The target is a winged helix-turn-helix transcriptional regulator from unclassified Euryarchaeota, or possibly one domain of it: MRILERHILLLKTVRKEEPIGIIRLSELLKLPEHKVRYSLRILQQDGIIDPTPEGAVTTPKVREFLAELTESLEHFSTAVSTLRETLK

The starting design is an 82-residue minibinder: PVERFIALLPPEDREAVRAVLRGEGPRDSLPLFRTYMAARRAAREDPAGGREVLLVFYPRALRIFFPGLSEEEIREIARRLA

Computed backbone of the complex, before any changes:
Amino acid sequence: MRILERHILLLKTVRKEEPIGIIRLSELLKLPEHKVRYSLRILQQDGIIDPTPEGAVTTPKVREFLAELTESLEHFSTAVSTLRETLK
Amino acid sequence: PVERFIALLPPEDREAVRAVLRGEGPRDSLPLFRTYMAARRAAREDPAGGREVLLVFYPRALRIFFPGLSEEEIREIARRLA
């Protein structure tokens, strides 16, 4: 979960501060620059973040991505809860 | 059967799903989750094929998101999700 939380926290920070670079993200998130660079690369590969000369910016795909992620996490959580109730 | 399901995926997602089915594929939660979402969308078009594929995905996702689950719990939850 920690890596996913880092990606999501970074994504939210870019959305709030865009355009923003690696050094500033590293400062704001208190993360090493190599972890920031990795998260940006992953998000860029999925088209959620674009690089610009002024720094990273989000794309319109952010809303759909976050909605799908939230729905899927709820789906898993419900299945876990349902099984635990059955086992009681 | 599996190849018919894979043909329903966008071309950019097909190899990622094949890699996961081979026990390979991304170790990072986000690329895995993106691949899972693509497979889940295709499963709406082919529920029977989707069930086979998602049974491989669910244990991997559950281990990442719910690390306290036993292997027996993971197997049973995956069956219920599929």

The site is mostly helical. The binder's third helix lies along target Leu4, His7, Ile42, Asp46 and the stretch from Phe65 to Ser72, while its fourth and fifth helices and their connecting loop meet target Phe76, Val80 and Leu83. All structures and binding outcomes here are computed, not measured. Each mutant edits the incumbent, the best binder so far, and is compared with it.

Is predicted binding gained or reduced with valine in place of Met37? Neither; it is about the same, and the incumbent stays. Methionine rests against target Phe65 and Glu68, whereas the shorter valine only grazes Glu68, so methionine's reach seems dispensable.

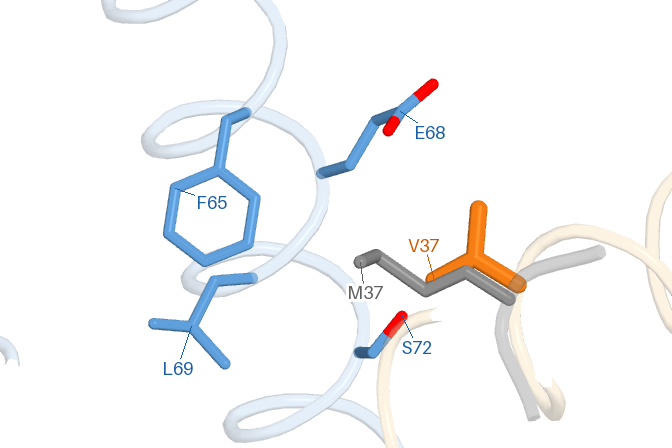
Valine in place of Met37, with the old side chain gray, the new one orange, and target Phe65, Glu68, Leu69 and Ser72 blue. These views use one predicted model apiece and draw its polar contacts as dashes; the text counts only contacts that most of the models share.

Does aspartate in place of Leu30 push modelled affinity up or down? Down. Leucine, in the third helix, nestles among target Leu4, His7, Ile42, Leu43 and Phe65, and the mutant cannot be placed reliably. Burying a charge in this largely oily pocket is probably costly.

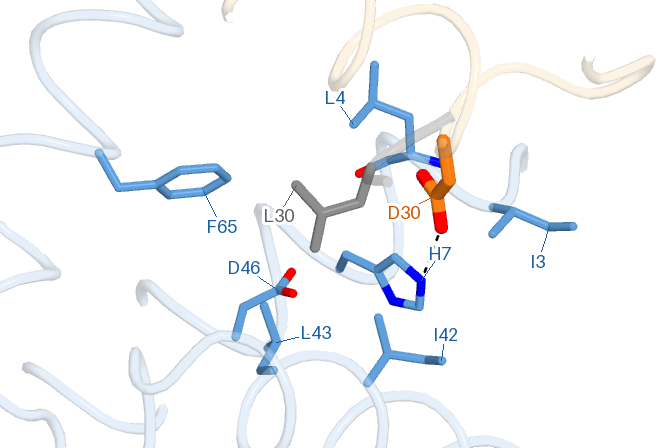
Aspartate in place of Leu30, among target Leu4, His7, Ile42, Leu43 and Phe65.

Is the mutant with aspartate in place of Pro31 expected to keep, gain or lose binding? It is likely to gain, and becomes the incumbent. Proline leans on target Ile42, while aspartate sits near the similarly charged target Asp46. These contacts do not explain the gain.

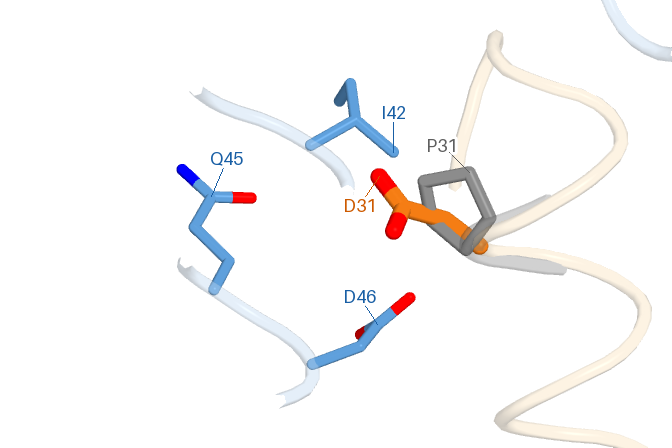
Aspartate in place of Pro31, near target Ile42, Gln45 and Asp46.

Briefly: leucine in place of Arg34, and predicted binding? It is impaired. Arginine lies against target Asp46 and forms a salt bridge with it, which leucine cannot do. That loss may matter in this design, but the mutant's position is too uncertain to tell.

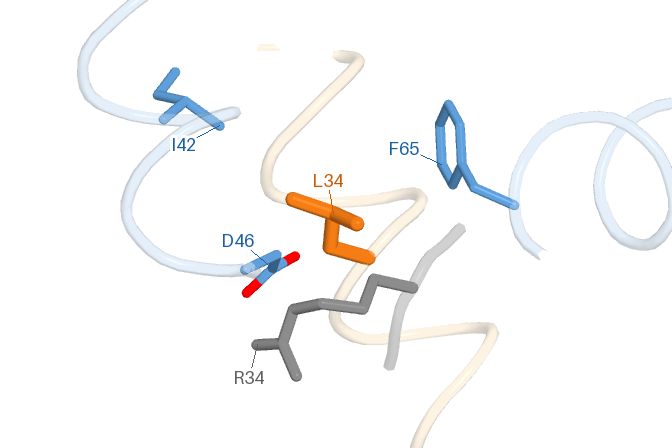
Leucine in place of Arg34, near target Ile42, Asp46 and Phe65.

Are arginine in place of Leu30, tryptophan in place of Phe33 and tyrosine in place of Phe66 together neutral for modelled binding? No, they are very detrimental, and no dependable complex emerges. Leu30 fills its pocket, Phe33 meets target Leu69 and Ser72, and Phe66, in the loop, meets target Phe76, Ser77 and Val80. Added charge or bulk could disturb any of these fits.

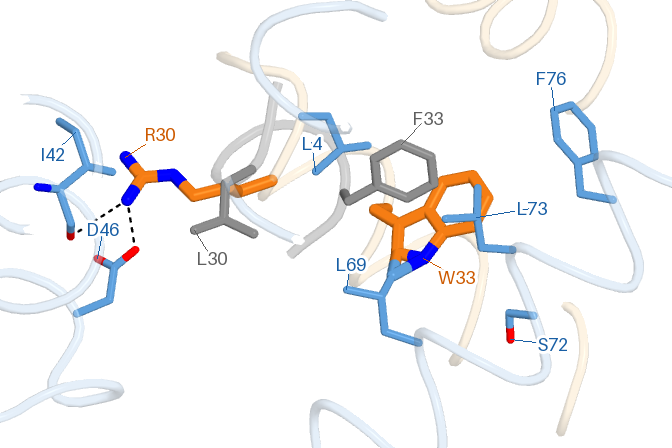
Arginine in place of Leu30 and tryptophan in place of Phe33, near target Leu4, Ile42, Leu69 and Ser72.

Is computed binding gained or reduced with tyrosine in place of Phe33 alone? Reduced. The edit adds just a hydroxyl to the ring beside target Leu69 and Ser72, yet the binding arrangement becomes uncertain. The hydroxyl may lack a suitable partner in this design.

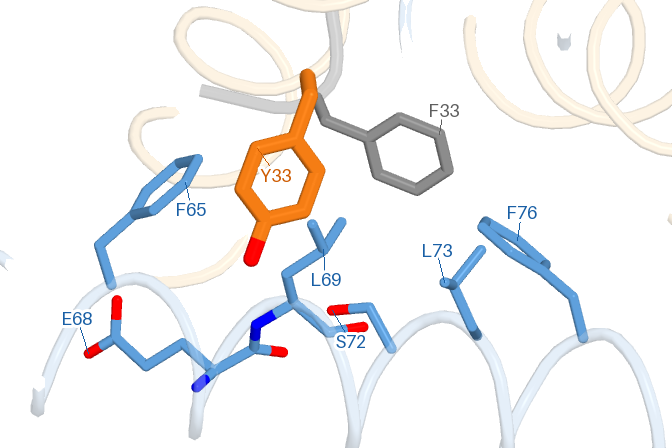
Tyrosine in place of Phe33, near target Phe65, Glu68, Leu69 and Ser72.

With Asp31 now in the binder, does valine in place of Met37 move predicted affinity up or down? Up, making this mutant the incumbent. Valine gives up target Phe65 but sits against Glu68. Binder Arg41 gains a salt bridge to target Glu64, while binder Leu30 loses touch with target Leu4. The earlier neutral result suggests that the benefit depends on the surrounding sequence.

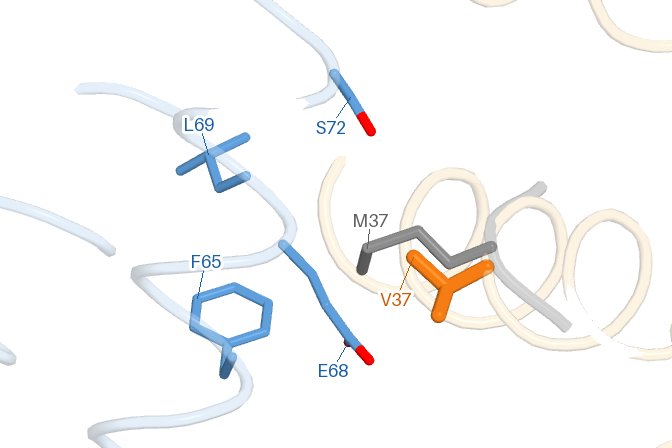
Valine in place of Met37, beside target Phe65 and Glu68.

Should we expect isoleucine in place of Phe33 to keep, gain or lose binding? It is likely to lose. The ring now spans target Phe65, Glu68, Leu69 and Ser72, whereas isoleucine just brushes Leu69. Despite contacts gained by binder Leu30 and Arg40, a smaller hydrophobic group apparently leaves this surface underfilled.

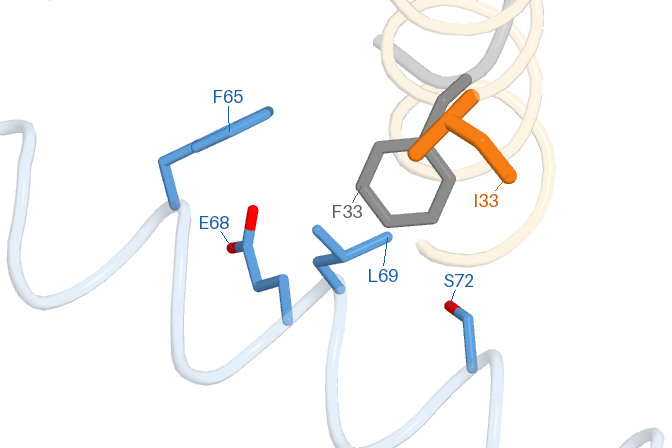
Isoleucine in place of Phe33, facing target Phe65, Glu68, Leu69 and Ser72.

In short, what does valine in place of Tyr36 do to modelled binding? It impairs it. Tyrosine extends from the third helix to target Phe76, which valine hardly reaches. Binder Leu30 and Phe65 pick up target Leu4 and Met1 respectively, but this seems not to offset the lost aromatic packing.

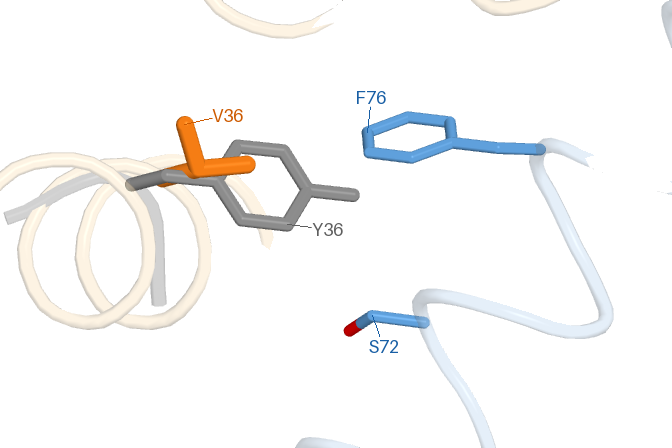
Valine in place of Tyr36, near target Ser72 and Phe76.

Is tyrosine in place of Phe33 neutral for predicted binding now that Val37 is present? No, it is strongly detrimental. Phenylalanine's broad contact with the target helix gives way to an unresolved arrangement, so this design does not appear to accommodate the hydroxyl either.

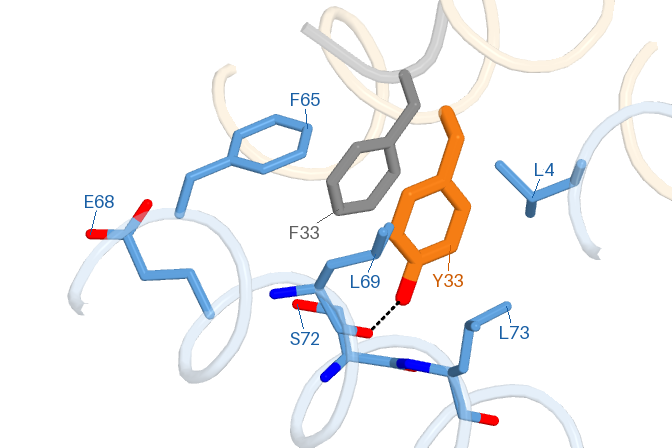
Tyrosine in place of Phe33, beside target Phe65, Glu68, Leu69 and Ser72.

Is computed binding gained or reduced with leucine in place of Arg34 plus phenylalanine in place of Tyr36? Gained, and both edits enter the incumbent. Leucine trades the salt bridge for packing against target Asp46 and Phe65, phenylalanine keeps a ring on target Phe76, and binder Leu30 regains target Leu4. Better nonpolar packing is a plausible cause. However, Leu34 fared worse alone in an earlier design, and neither edit can take sole credit.

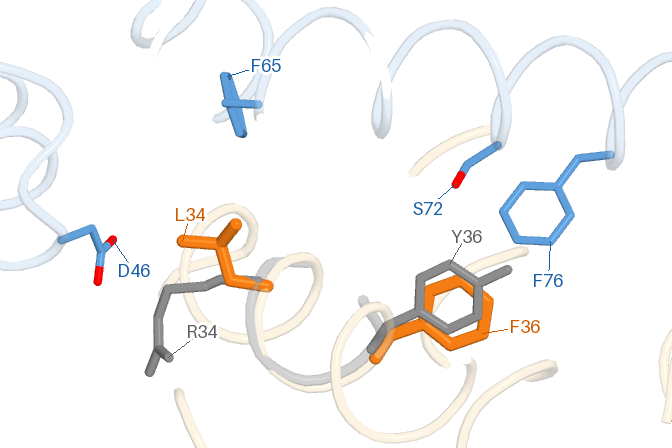
Leucine in place of Arg34 and phenylalanine in place of Tyr36, with target Asp46, Phe65 and Phe76.

Which way does modelled affinity go with methionine in place of Pro1, isoleucine in place of Ala61 and leucine in place of Ile64? Up, and all three are carried forward. Binder position 1 has no lasting target contact before or after. In the fourth helix, Ile61 offers target Phe76 a larger side chain than alanine does. Leu64 lies against target Leu4, while Ile64's backbone hydrogen bond to target Arg2 disappears, as does binder Pro67's contact there. Extra hydrophobic coverage may explain the gain, though the edits are not separated.

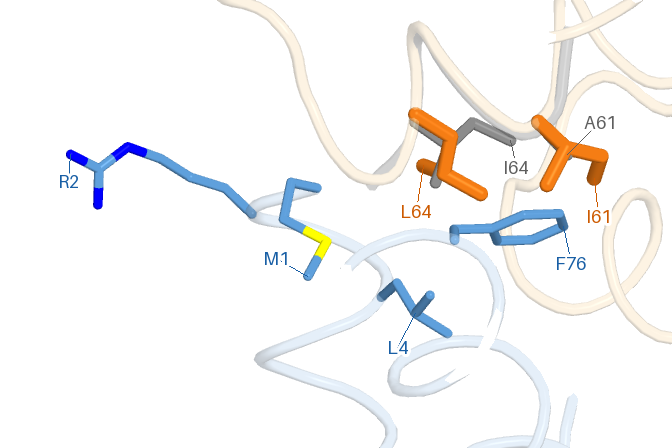
Isoleucine in place of Ala61 and leucine in place of Ile64, with target Arg2, Leu4 and Phe76.

Is asparagine in place of Leu30 expected to keep, gain or lose binding? It is likely to lose a great deal. Leucine's snug fit gives way to a complex that cannot be modelled with confidence. Asparagine is uncharged, so, taken with aspartate, it suggests that the pocket disfavors polar groups generally.

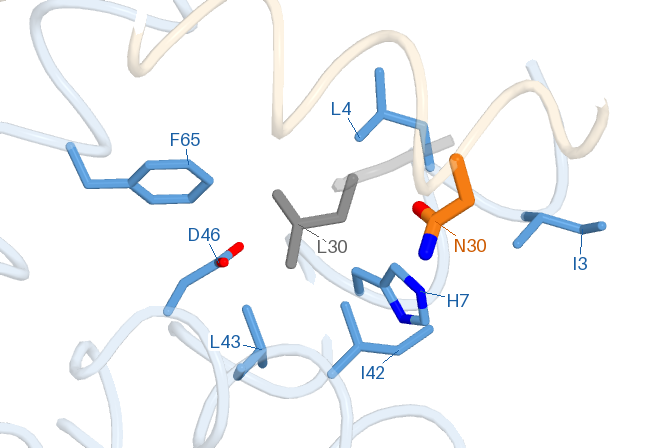
Asparagine in place of Leu30, among target Leu4, His7, Ile42, Leu43 and Phe65.

Briefly: leucine in place of Phe36, tryptophan in place of Phe66, and predicted binding? It is badly impaired. Leucine still meets target Phe76, and tryptophan keeps target Phe76, Ser77 and Val80. Elsewhere, binder Phe33 loses target Phe65, and binder Val37 and Arg40 lose their packing and salt bridge with target Glu68. The altered shapes may shift the third helix, but either edit could be responsible.

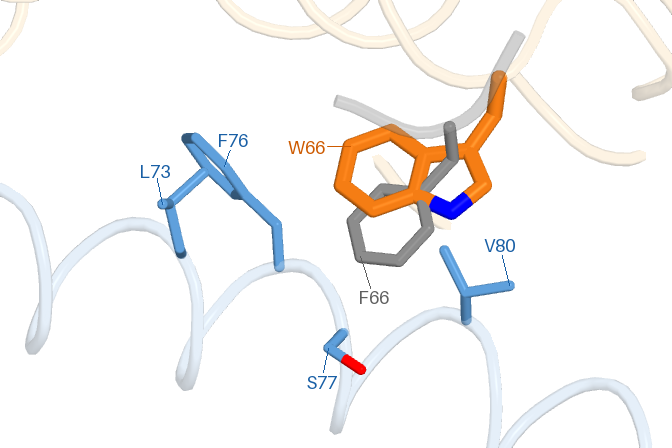
Tryptophan in place of Phe66, near target Phe76, Ser77 and Val80.

In the present incumbent, is tyrosine in place of Phe33 neutral for computed binding? No, it is beneficial, and this mutant takes over. The ring keeps target Phe65, Leu69 and Ser72, and tyrosine adds hydrogen bonds to Ser72 and the backbone of Glu68 and Leu69. Contacts with target Arg2 also return, through binder Leu64's backbone and Pro67. Since this edit has twice fared worse, the intervening changes presumably position the hydroxyl where it can find partners.

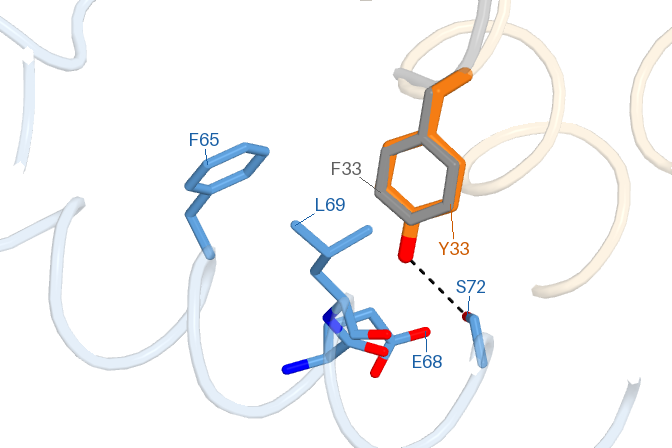
Tyrosine in place of Phe33, with target Phe65, Glu68, Leu69 and Ser72.

Is predicted binding gained or reduced with isoleucine in place of Val37, methionine in place of Arg40 and tryptophan in place of Leu81? Greatly reduced. Isoleucine only skims target Glu68 and Ser72. Methionine forfeits arginine's salt bridge to Glu68 and hydrogen bond to Ser72. Tryptophan, in the fifth helix, keeps target Phe76 and Ala79 but loses His75, while binder Tyr58 and Leu62 come away from Phe76. Both lost polar bonds and crowding could contribute.

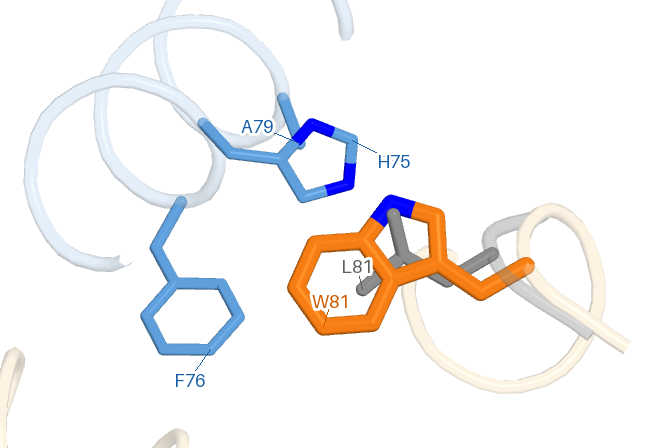
Tryptophan in place of Leu81, near target His75, Phe76 and Ala79.

Does histidine in place of Asp28 send modelled affinity up or down? Sharply down. From the loop before the third helix, aspartate hydrogen-bonds to target His7 and Tyr38 and nestles against Tyr38 and Ile42. Histidine retains only the Tyr38 bond, and the binder also loses its contacts with target Arg2 and that of Leu62 with target Phe76. A compact carboxylate probably fits here better than a ring.

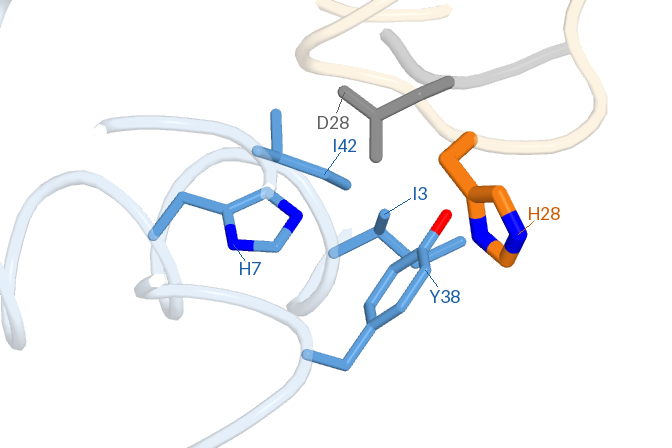
Histidine in place of Asp28, near target His7, Tyr38 and Ile42.

Is glutamine in place of Leu69 expected to keep, gain or lose binding? It is likely to lose heavily. This loop leucine covers target Val80, whereas polar glutamine scarcely meets Val80 or Arg84. Binder Glu73 also loses its salt bridge to target Arg84. A new backbone hydrogen bond from binder Arg63 to target Arg2 seemingly cannot compensate.

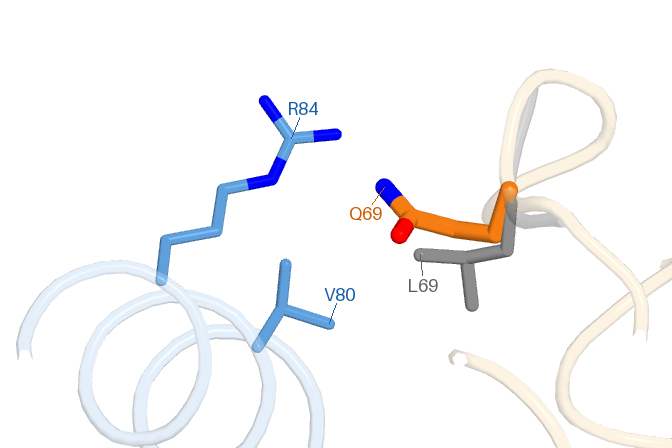
Glutamine in place of Leu69, near target Val80 and Arg84.

How do glutamate in place of Asp31, serine in place of Leu34 and tyrosine in place of Phe66 affect predicted binding? They impair it. Glutamate reaches target Ile42, without aspartate's close approach to Asp46. Serine hydrogen-bonds to Asp46 but abandons target Phe65. Tyrosine keeps target Phe76 and Val80 and hydrogen-bonds to Ser77's backbone. Binder Ser29 gains packing on target Leu4, while binder Leu62 and Pro67 lose target Phe76 and Arg2 respectively. Lost packing may outweigh the new bonds, though no single edit can be blamed.

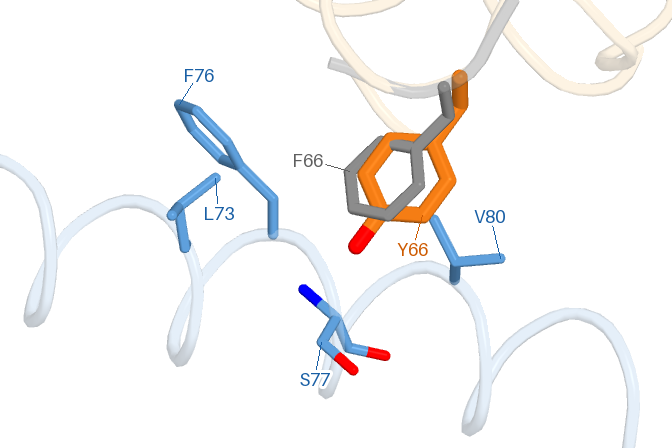
Tyrosine in place of Phe66, near target Phe76, Ser77 and Val80.

The best design overall carries Met1, Asp31, Tyr33, Leu34, Phe36, Val37, Ile61 and Leu64. It is predicted to bind far better than the start, with a confidently modelled interface: MVERFIALLPPEDREAVRAVLRGEGPRDSLDLYLTFVAARRAAREDPAGGREVLLVFYPRILRLFFPGLSEEEIREIARRLA

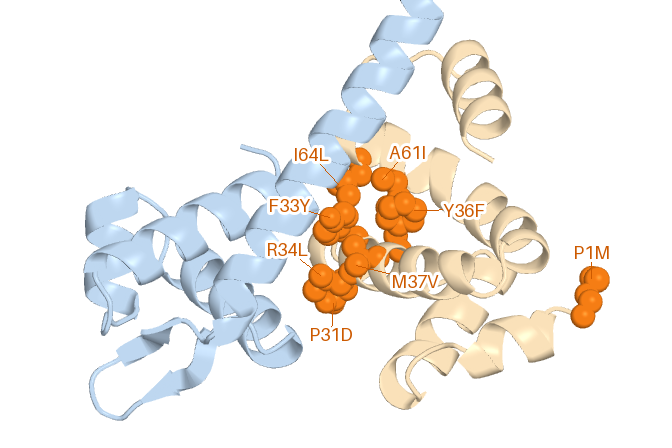
The final complex, with the target pale blue, the binder pale orange and side chains that differ from the start as orange spheres.

What does this target want? The predictions favor hydrophobic cover with well-placed polar bonds. Binder Leu30 fills the pocket around target Leu4, Ile42 and Phe65, with Leu34 and Leu64 alongside. Binder Phe36, Tyr58, Ile61, Leu62, Phe65, Phe66 and Leu81 surround target Phe76, and binder Leu69 covers target Val80. Binder position 33 favors an aromatic ring, with tyrosine preferred only when the surrounding sequence suits its hydroxyl.

Among polar contacts, the predictions favor binder Asp28 against target His7 and Tyr38. The best design also pairs binder Arg40, Arg41 and Glu73 with target Glu68, Glu64 and Arg84 respectively, though none is edited alone.

The predictions disfavor polar side chains at binder positions 30 and 69, smaller aliphatic ones at 33 and 36, and histidine at 28. Tryptophan at 33, 66 or 81 appears only in combinations that fare much worse, so the case against it is less certain.